User: A tryptophan in a loop sits at the site I'm studying on a KTSC domain-containing protein from Scalindua. The binder is an antibody Fv.

Target: MKTCNITDFMGIITPWLSSDYLRRVYKDDKGHLLLEFRDGVKDVYQIEDCTDEQLKEVLVGFKEKGIQVEE

Starting design: VH: QVQLVESGGGVVQPGRSLRLSCAASGFTYDNTYMHWVRQAPGKGLEWVAVIKYDPKGKSYIESVKGRFTISRDNSKNTLYLQMNSLRVEDTAVYYCALESFSEKNNLSNWGQGTLVTVSS VL: DVVMTQSPLSLAVTLGQPASISCRSTQSFRLFGLFSFINWFQQRPGQSPRRLIYKATNRDSGVPDRFSGSESGTDFTLKISRVEAEDVGLYYCMQSMQPPYTFGQGTKVEIK

Modelled complex:
Amino acid sequence: MKTCNITDFMGIITPWLSSDYLRRVYKDDKGHLLLEFRDGVKDVYQIEDCTDEQLKEVLVGFKEKGIQVEE
Amino acid sequence: QVQLVESGGGVVQPGRSLRLSCAASGFTYDNTYMHWVRQAPGKGLEWVAVIKYDPKGKSYIESVKGRFTISRDNSKNTLYLQMNSLRVEDTAVYYCALESFSEKNNLSNWGQGTLVTVSS
Amino acid sequence: DVVMTQSPLSLAVTLGQPASISCRSTQSFRLFGLFSFINWFQQRPGQSPRRLIYKATNRDSGVPDRFSGSESGTDFTLKISRVEAEDVGLYYCMQSMQPPYTFGQGTKVEIK
Repeated sequence: MKTCNITDFMGIITPWLSSDYLRRVYKDDKGHLLLEFRDGVKDVYQIEDCTDEQLKEVLVGFKEKGIQVEE
Repeated sequence: QVQLVESGGGVVQPGRSLRLSCAASGFTYDNTYMHWVRQAPGKGLEWVAVIKYDPKGKSYIESVKGRFTISRDNSKNTLYLQMNSLRVEDTAVYYCALESFSEKNNLSNWGQGTLVTVSS
Repeated sequence: DVVMTQSPLSLAVTLGQPASISCRSTQSFRLFGLFSFINWFQQRPGQSPRRLIYKATNRDSGVPDRFSGSESGTDFTLKISRVEAEDVGLYYCMQSMQPPYTFGQGTKVEIK
């Protein structure tokens, strides 16, 4: 699991920000983001400076890129 | 002081292979994203590939998928590009570049490049 | 793929005069209501690229304040307030929001 701020998270995920690489994205009940890649690898991120509203906007952004989001 | 030094370029015939290396120093290597960017003679910059720090995550431009493999050895602070089935259009200066861990999502530091020439 | 279109592709400028380079993308990069992931690079003759601007408007450490970046929607601009002889070279914009990362065609800046 990687702990980061929102700016860092955005930089970390941009090489993979496509449905070609990401199968789906989850949020757990602690506010962690789980990224499941199409090869089955799962990454877990904690975004420490992210409000609940900002996290919702991040999830909307994944949906806009055609990536499946599960709540 | 961040330093990135590419090596392994040369002149090869189409269909042959080359392996590029990038030696890194002056920063914490095993927590970075590393990239390859190329520039054909007289042409613009083209992003080629990136590798994650764990070093499983990889992303490539479509024209090199299945032919090029990016890899890294975190114990040696070294990035690699294995280039198979080389084509004339792969002729370029190849740069390695660091995605800065303090300024994320940018190619903050670049090496001096290594020239790969594919010709018969 | 996101297309980044630079204009002009070539620019001849008198020393001390301003220069402006435009870059337009086919998509917006204010995803999530956050930063635009547009970068500007300078490549002096015979040298490797050097980052000037990141996140559309942020000047990199050690970059002179005569360089500035701005954004409006999908249009991005690099300005040099007073061109100096050392500013000769190629300038590229790049999007780093989504794969594959893509560069503009480049703009050659020369002193006339």

How does the antibody meet that tryptophan and its surroundings?

Reply: All structures and binding effects here are computed predictions, with none measured at the bench. Numbering runs sequentially along each chain, without an antibody scheme, and binder residues are marked VH or VL.

The tryptophan is target Trp16. VH Tyr33 from CDR-H1 and VH Val50, Lys52 and Ser59 from CDR-H2 gather around it. CDR-L3 meets the neighboring target residues Thr14 and Pro15, while the leucines and phenylalanines of CDR-L1 cover a helical surface that includes target Ile6, Thr7 and Met10. This is our working design until a mutant improves on it.

User: What happens with VH Tyr33→Gly?

Reply: The swap is predicted to weaken binding. The tyrosine lies against target Ile12, Pro15 and Trp16, and hydrogen-bonds to Trp16 and the backbone of Ile12. Glycine has no side chain for either job, which probably explains the loss, though the mutant cannot be placed reliably on the target.

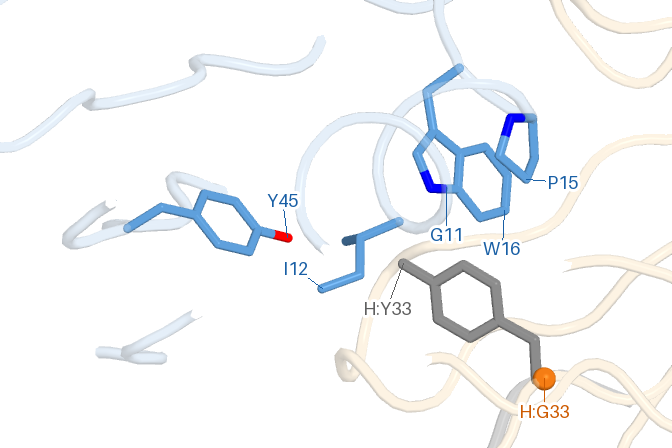
VH Tyr33→Gly overlaid on the earlier design's pose, with the old side chain gray, the new residue orange and target residues, including Ile12, Pro15 and Trp16, blue. The close-ups each come from a single predicted structure, whose polar contacts are dashed; the text goes by what most predictions agree on, which may be fewer bonds.

User: And VH Lys52→Ser?

Reply: Predicted affinity falls. This lysine rests against target Trp16 and forms a salt bridge with target Asp43. The mutant's binding mode is uncertain, but a short, neutral serine presumably gives up both the packing and the charge pairing.

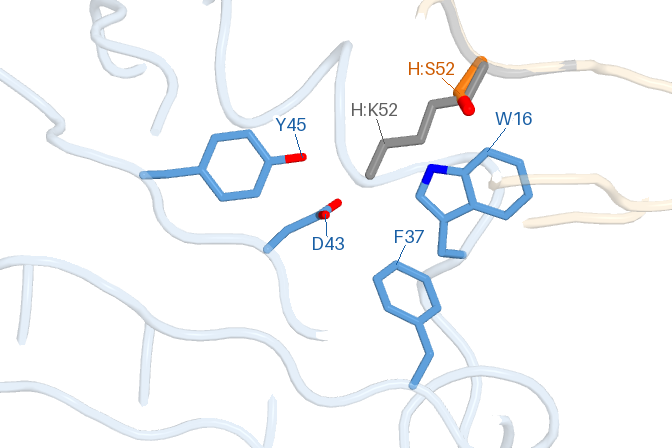
VH Lys52→Ser superimposed on the earlier pose, beside target Trp16, Phe37 and Asp43.

User: How does VH Tyr33→Val fare?

Reply: It is a poorer predicted binder than the working design, and no trustworthy arrangement of the complex emerges. Valine is hydrophobic but lacks the ring and hydroxyl that engage target Ile12, Pro15 and Trp16. Together with glycine, it suggests that this position needs tyrosine's reach, its hydrogen bonding, or both.

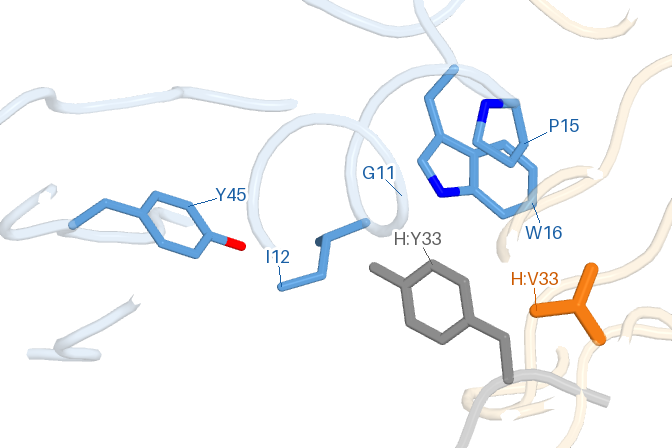
VH Tyr33→Val with target Ile12, Pro15 and Trp16.

User: What about VH Gly57→Pro?

Reply: That swap is computed to be favorable, and the mutant becomes the working design. The CDR-H2 glycine only grazes target Trp16, whereas proline sits against Trp16, Phe37 and Val41. Nearby, VH Lys52 gains contact with target Phe37, and VH Lys56 with target Val41. The likely benefit is that a nonpolar ring covers a hydrophobic patch that glycine leaves open.

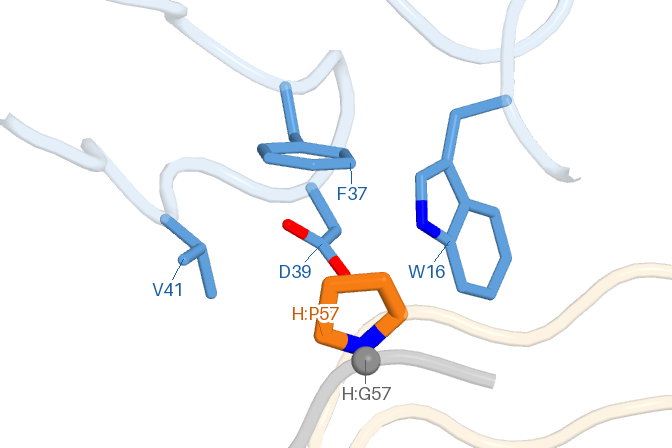
VH Gly57→Pro beside target Trp16, Phe37 and Val41.

User: What does VL Phe35→Tyr do?

Reply: Predicted affinity is essentially unchanged, so phenylalanine stays. In CDR-L1 it leans on target Thr7. Tyrosine keeps that contact, adds a hydrogen bond to Thr7 and touches target Met10. Elsewhere, VH Lys56 engages target Asp39, and VL Pro99 meets target Trp16. These additions bring no clear gain, perhaps because the new hydrogen bonds merely replace bonds to water.

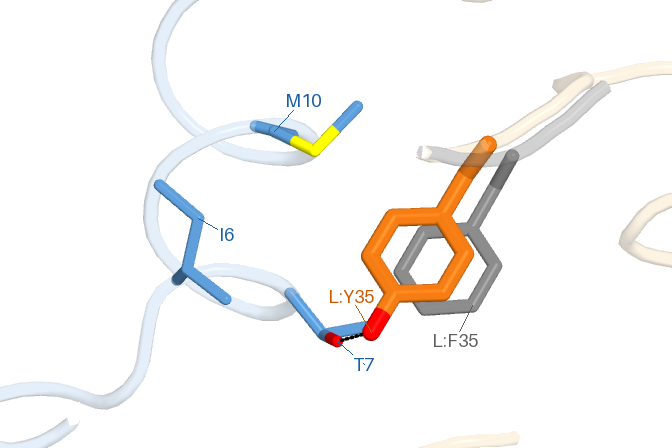
VL Phe35→Tyr with target Ile6, Thr7 and Met10.

User: And VH Pro57→Leu?

Reply: The swap is computed to be about neutral, and proline remains. Leucine covers the same target residues, Trp16, Phe37 and Val41, while neighboring contacts shuffle: VH Pro55 replaces VH Lys56 against Val41, for example. This suggests that nonpolar coverage matters more here than proline's rigid backbone.

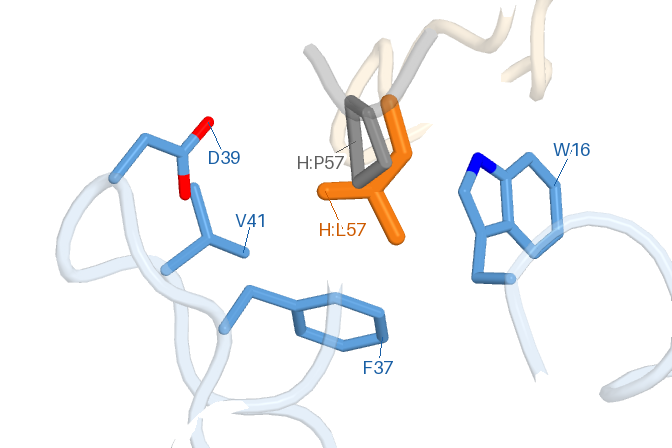
VH Pro57→Leu next to target Trp16, Phe37 and Val41.

User: How about VL Thr57→Ser?

Reply: Predicted binding holds level, and the swap is not kept. Neither residue makes lasting contact with the target from this CDR-L2 position, so removing a methyl group probably matters little. VL Pro99 picks up contact with target Trp16, without evident benefit.

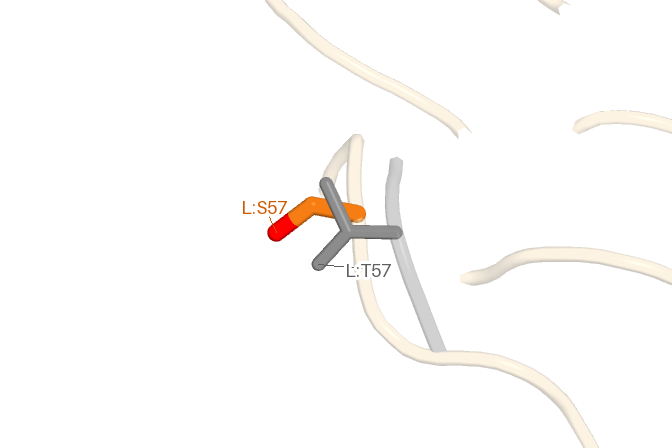
VL Thr57→Ser, with no target residue near enough to draw.

User: What comes of VH Tyr53→Trp?

Reply: Predicted affinity rises, and VH Trp53 joins VH Pro57 in the working design. Before the swap, this CDR-H2 tyrosine hydrogen-bonds to target Lys2. Tryptophan instead lies against Lys2 and extends to target Ile12, while VH Phe101 in CDR-H3 comes into contact with target Gly11. The broader ring plausibly buries enough nonpolar surface to outweigh the lost hydrogen bond.

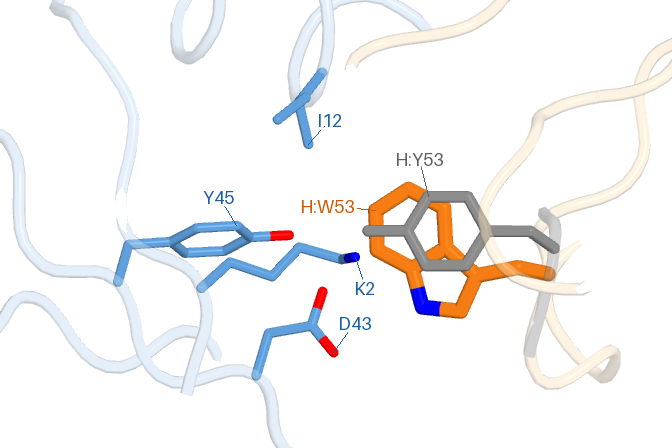
VH Tyr53→Trp among target Lys2, Ile12, Asp43 and Tyr45.

User: What does VL Phe35→Tyr do in this background?

Reply: It is computed to make no real difference and is left out. Here phenylalanine touches target Ile6 and Met10. Tyrosine keeps Met10 but exchanges the Ile6 contact for a hydrogen bond to target Thr7, and VL Leu31 loses touch with target Leu17. The gain and losses may simply cancel.

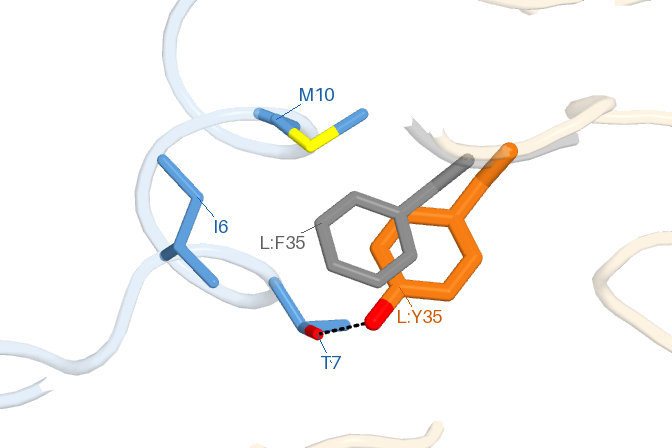
VL Phe35→Tyr alongside target Ile6, Thr7 and Met10.

User: And VH Lys52→Arg?

Reply: The mutant is a comparable predicted binder, so lysine stays. Arginine preserves the salt bridge to target Asp43 and the contact with Trp16, but loses Phe37. Other contacts shift both ways: the VH Tyr60 backbone gains a hydrogen bond to target Tyr21, for instance, while VH Pro57 leaves target Val41. Set beside serine, this points to a need for a long, positive side chain, which either residue supplies.

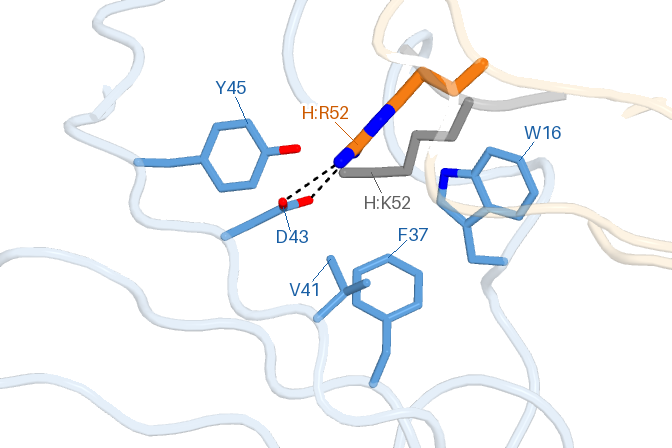
VH Lys52→Arg with target Trp16, Phe37 and Asp43.

User: What about VH Pro57→Glu?

Reply: Predicted affinity falls sharply. The mutant has no dependable modelled position on the target, so the reason is an inference. Glutamate would put a charge where proline covers target Trp16, Phe37 and Val41. Stripping water from a carboxylate is costly, and nearby target Asp39 could repel it.

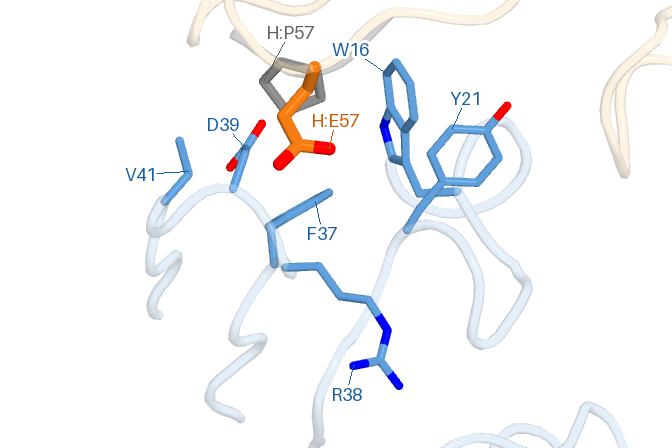
VH Pro57→Glu laid over the earlier pose, near target Trp16, Phe37, Asp39 and Val41.

User: How does VH Glu99→Gln fare?

Reply: It is predicted to strengthen binding and is carried into the working design. The CDR-H3 glutamate has no consistent partner on the target, whereas glutamine hydrogen-bonds to the backbone of target Gly11. An amide can donate a hydrogen bond where a carboxylate cannot, and it is easier to bury. Either effect could explain the gain, which comes even though VL Leu31 loses contact with target Leu17, and VL Phe35 with target Ile6.

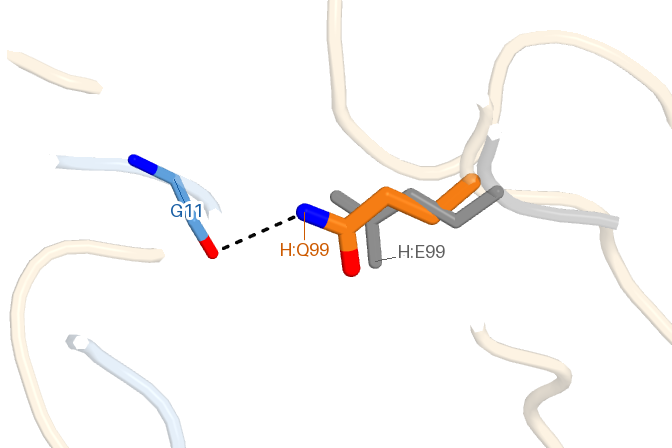
VH Glu99→Gln beside target Gly11.

User: And VH Pro57→Asp?

Reply: That swap is computed to be strongly unfavorable. Proline's fit against target Trp16, Phe37 and Val41 gives way to a complex too uncertain to interpret. Since aspartate and glutamate differ in length yet fare alike, their shared negative charge is the likely problem.

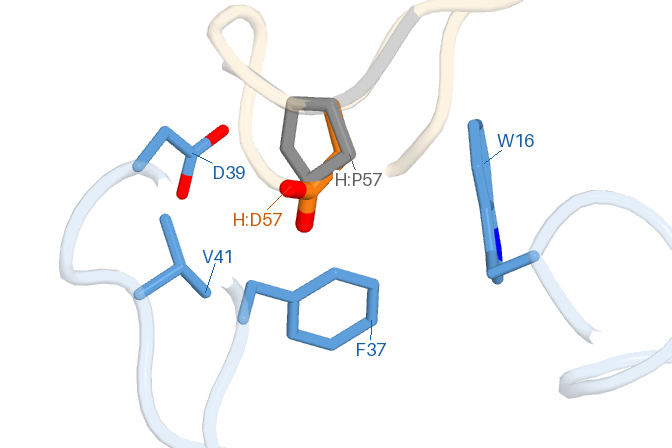
VH Pro57→Asp overlaid on the earlier pose, with target Trp16, Phe37, Asp39 and Val41.

User: What happens with VL Phe35→Tyr now that VH Gln99 is present?

Reply: Predicted affinity stays about where it is, and the working design is unchanged. Either ring rests on target Met10, and the hydroxyl makes no hydrogen bond to the target here. It seems dispensable in each background tried.

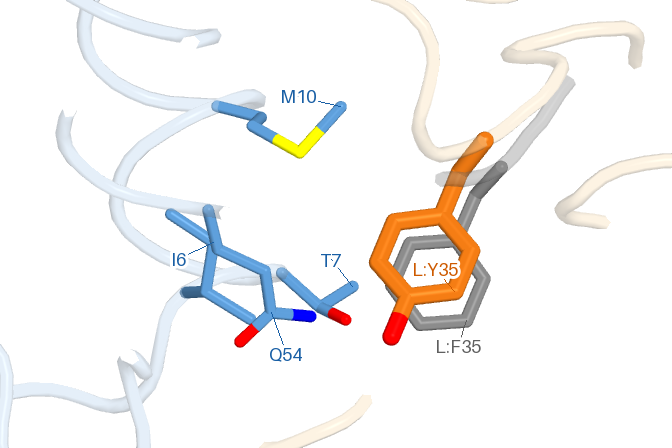
VL Phe35→Tyr near target Ile6, Thr7, Met10 and Gln54.

User: How about VL Pro99→Val?

Reply: The computed effect is roughly neutral, so proline is retained. This CDR-L3 residue touches target Pro15 and Leu17, and valine keeps only Pro15. Other losses include the hydrogen bond from VL Gln98 to target Lys65, but VH Phe101 gains contact with target Lys2, Cys4 and Tyr45. The interface appears to redistribute its contacts without a net gain.

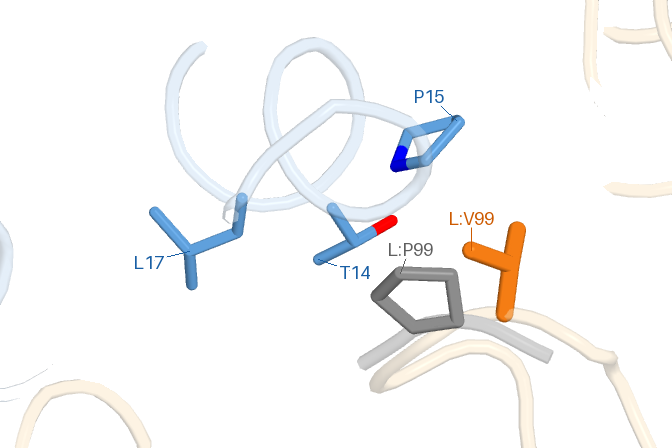
VL Pro99→Val with target Thr14, Pro15 and Leu17.

User: Where does that leave the design?

Reply: The best overall carries VH Tyr53→Trp + VH Gly57→Pro + VH Glu99→Gln. It is a far better predicted binder than the start, although confidence in its modelled interface is moderate.

Final design: VH: QVQLVESGGGVVQPGRSLRLSCAASGFTYDNTYMHWVRQAPGKGLEWVAVIKWDPKPKSYIESVKGRFTISRDNSKNTLYLQMNSLRVEDTAVYYCALQSFSEKNNLSNWGQGTLVTVSS VL: DVVMTQSPLSLAVTLGQPASISCRSTQSFRLFGLFSFINWFQQRPGQSPRRLIYKATNRDSGVPDRFSGSESGTDFTLKISRVEAEDVGLYYCMQSMQPPYTFGQGTKVEIK

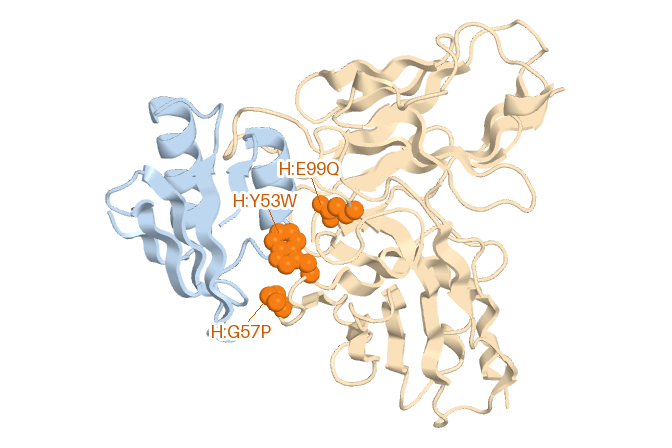
The whole final complex, with the target pale blue, the binder pale orange and the side chains that differ from the start as orange spheres.

User: What does this target want from a binder?

Reply: The predictions favor close packing around target Trp16 and Ile12, supported by well-placed polar groups. That means tyrosine at VH 33 to pack and hydrogen-bond there, and lysine or arginine at VH 52 to pair with target Asp43. At VH 57 they favor a nonpolar residue, proline or leucine, over target Trp16, Phe37 and Val41. They also prefer tryptophan at VH 53, spanning target Lys2 and Ile12, and neutral glutamine at VH 99, bonding to the target Gly11 backbone.

VL covers target Met10, Thr14 and Pro15, but the modest swaps tried at VL 35, 57 and 99 leave predicted binding about the same, even when they add a hydrogen bond. The predictions argue against shrinking VH Tyr33, against a short, neutral residue at VH 52 and, most strongly, against an acidic residue at VH 57.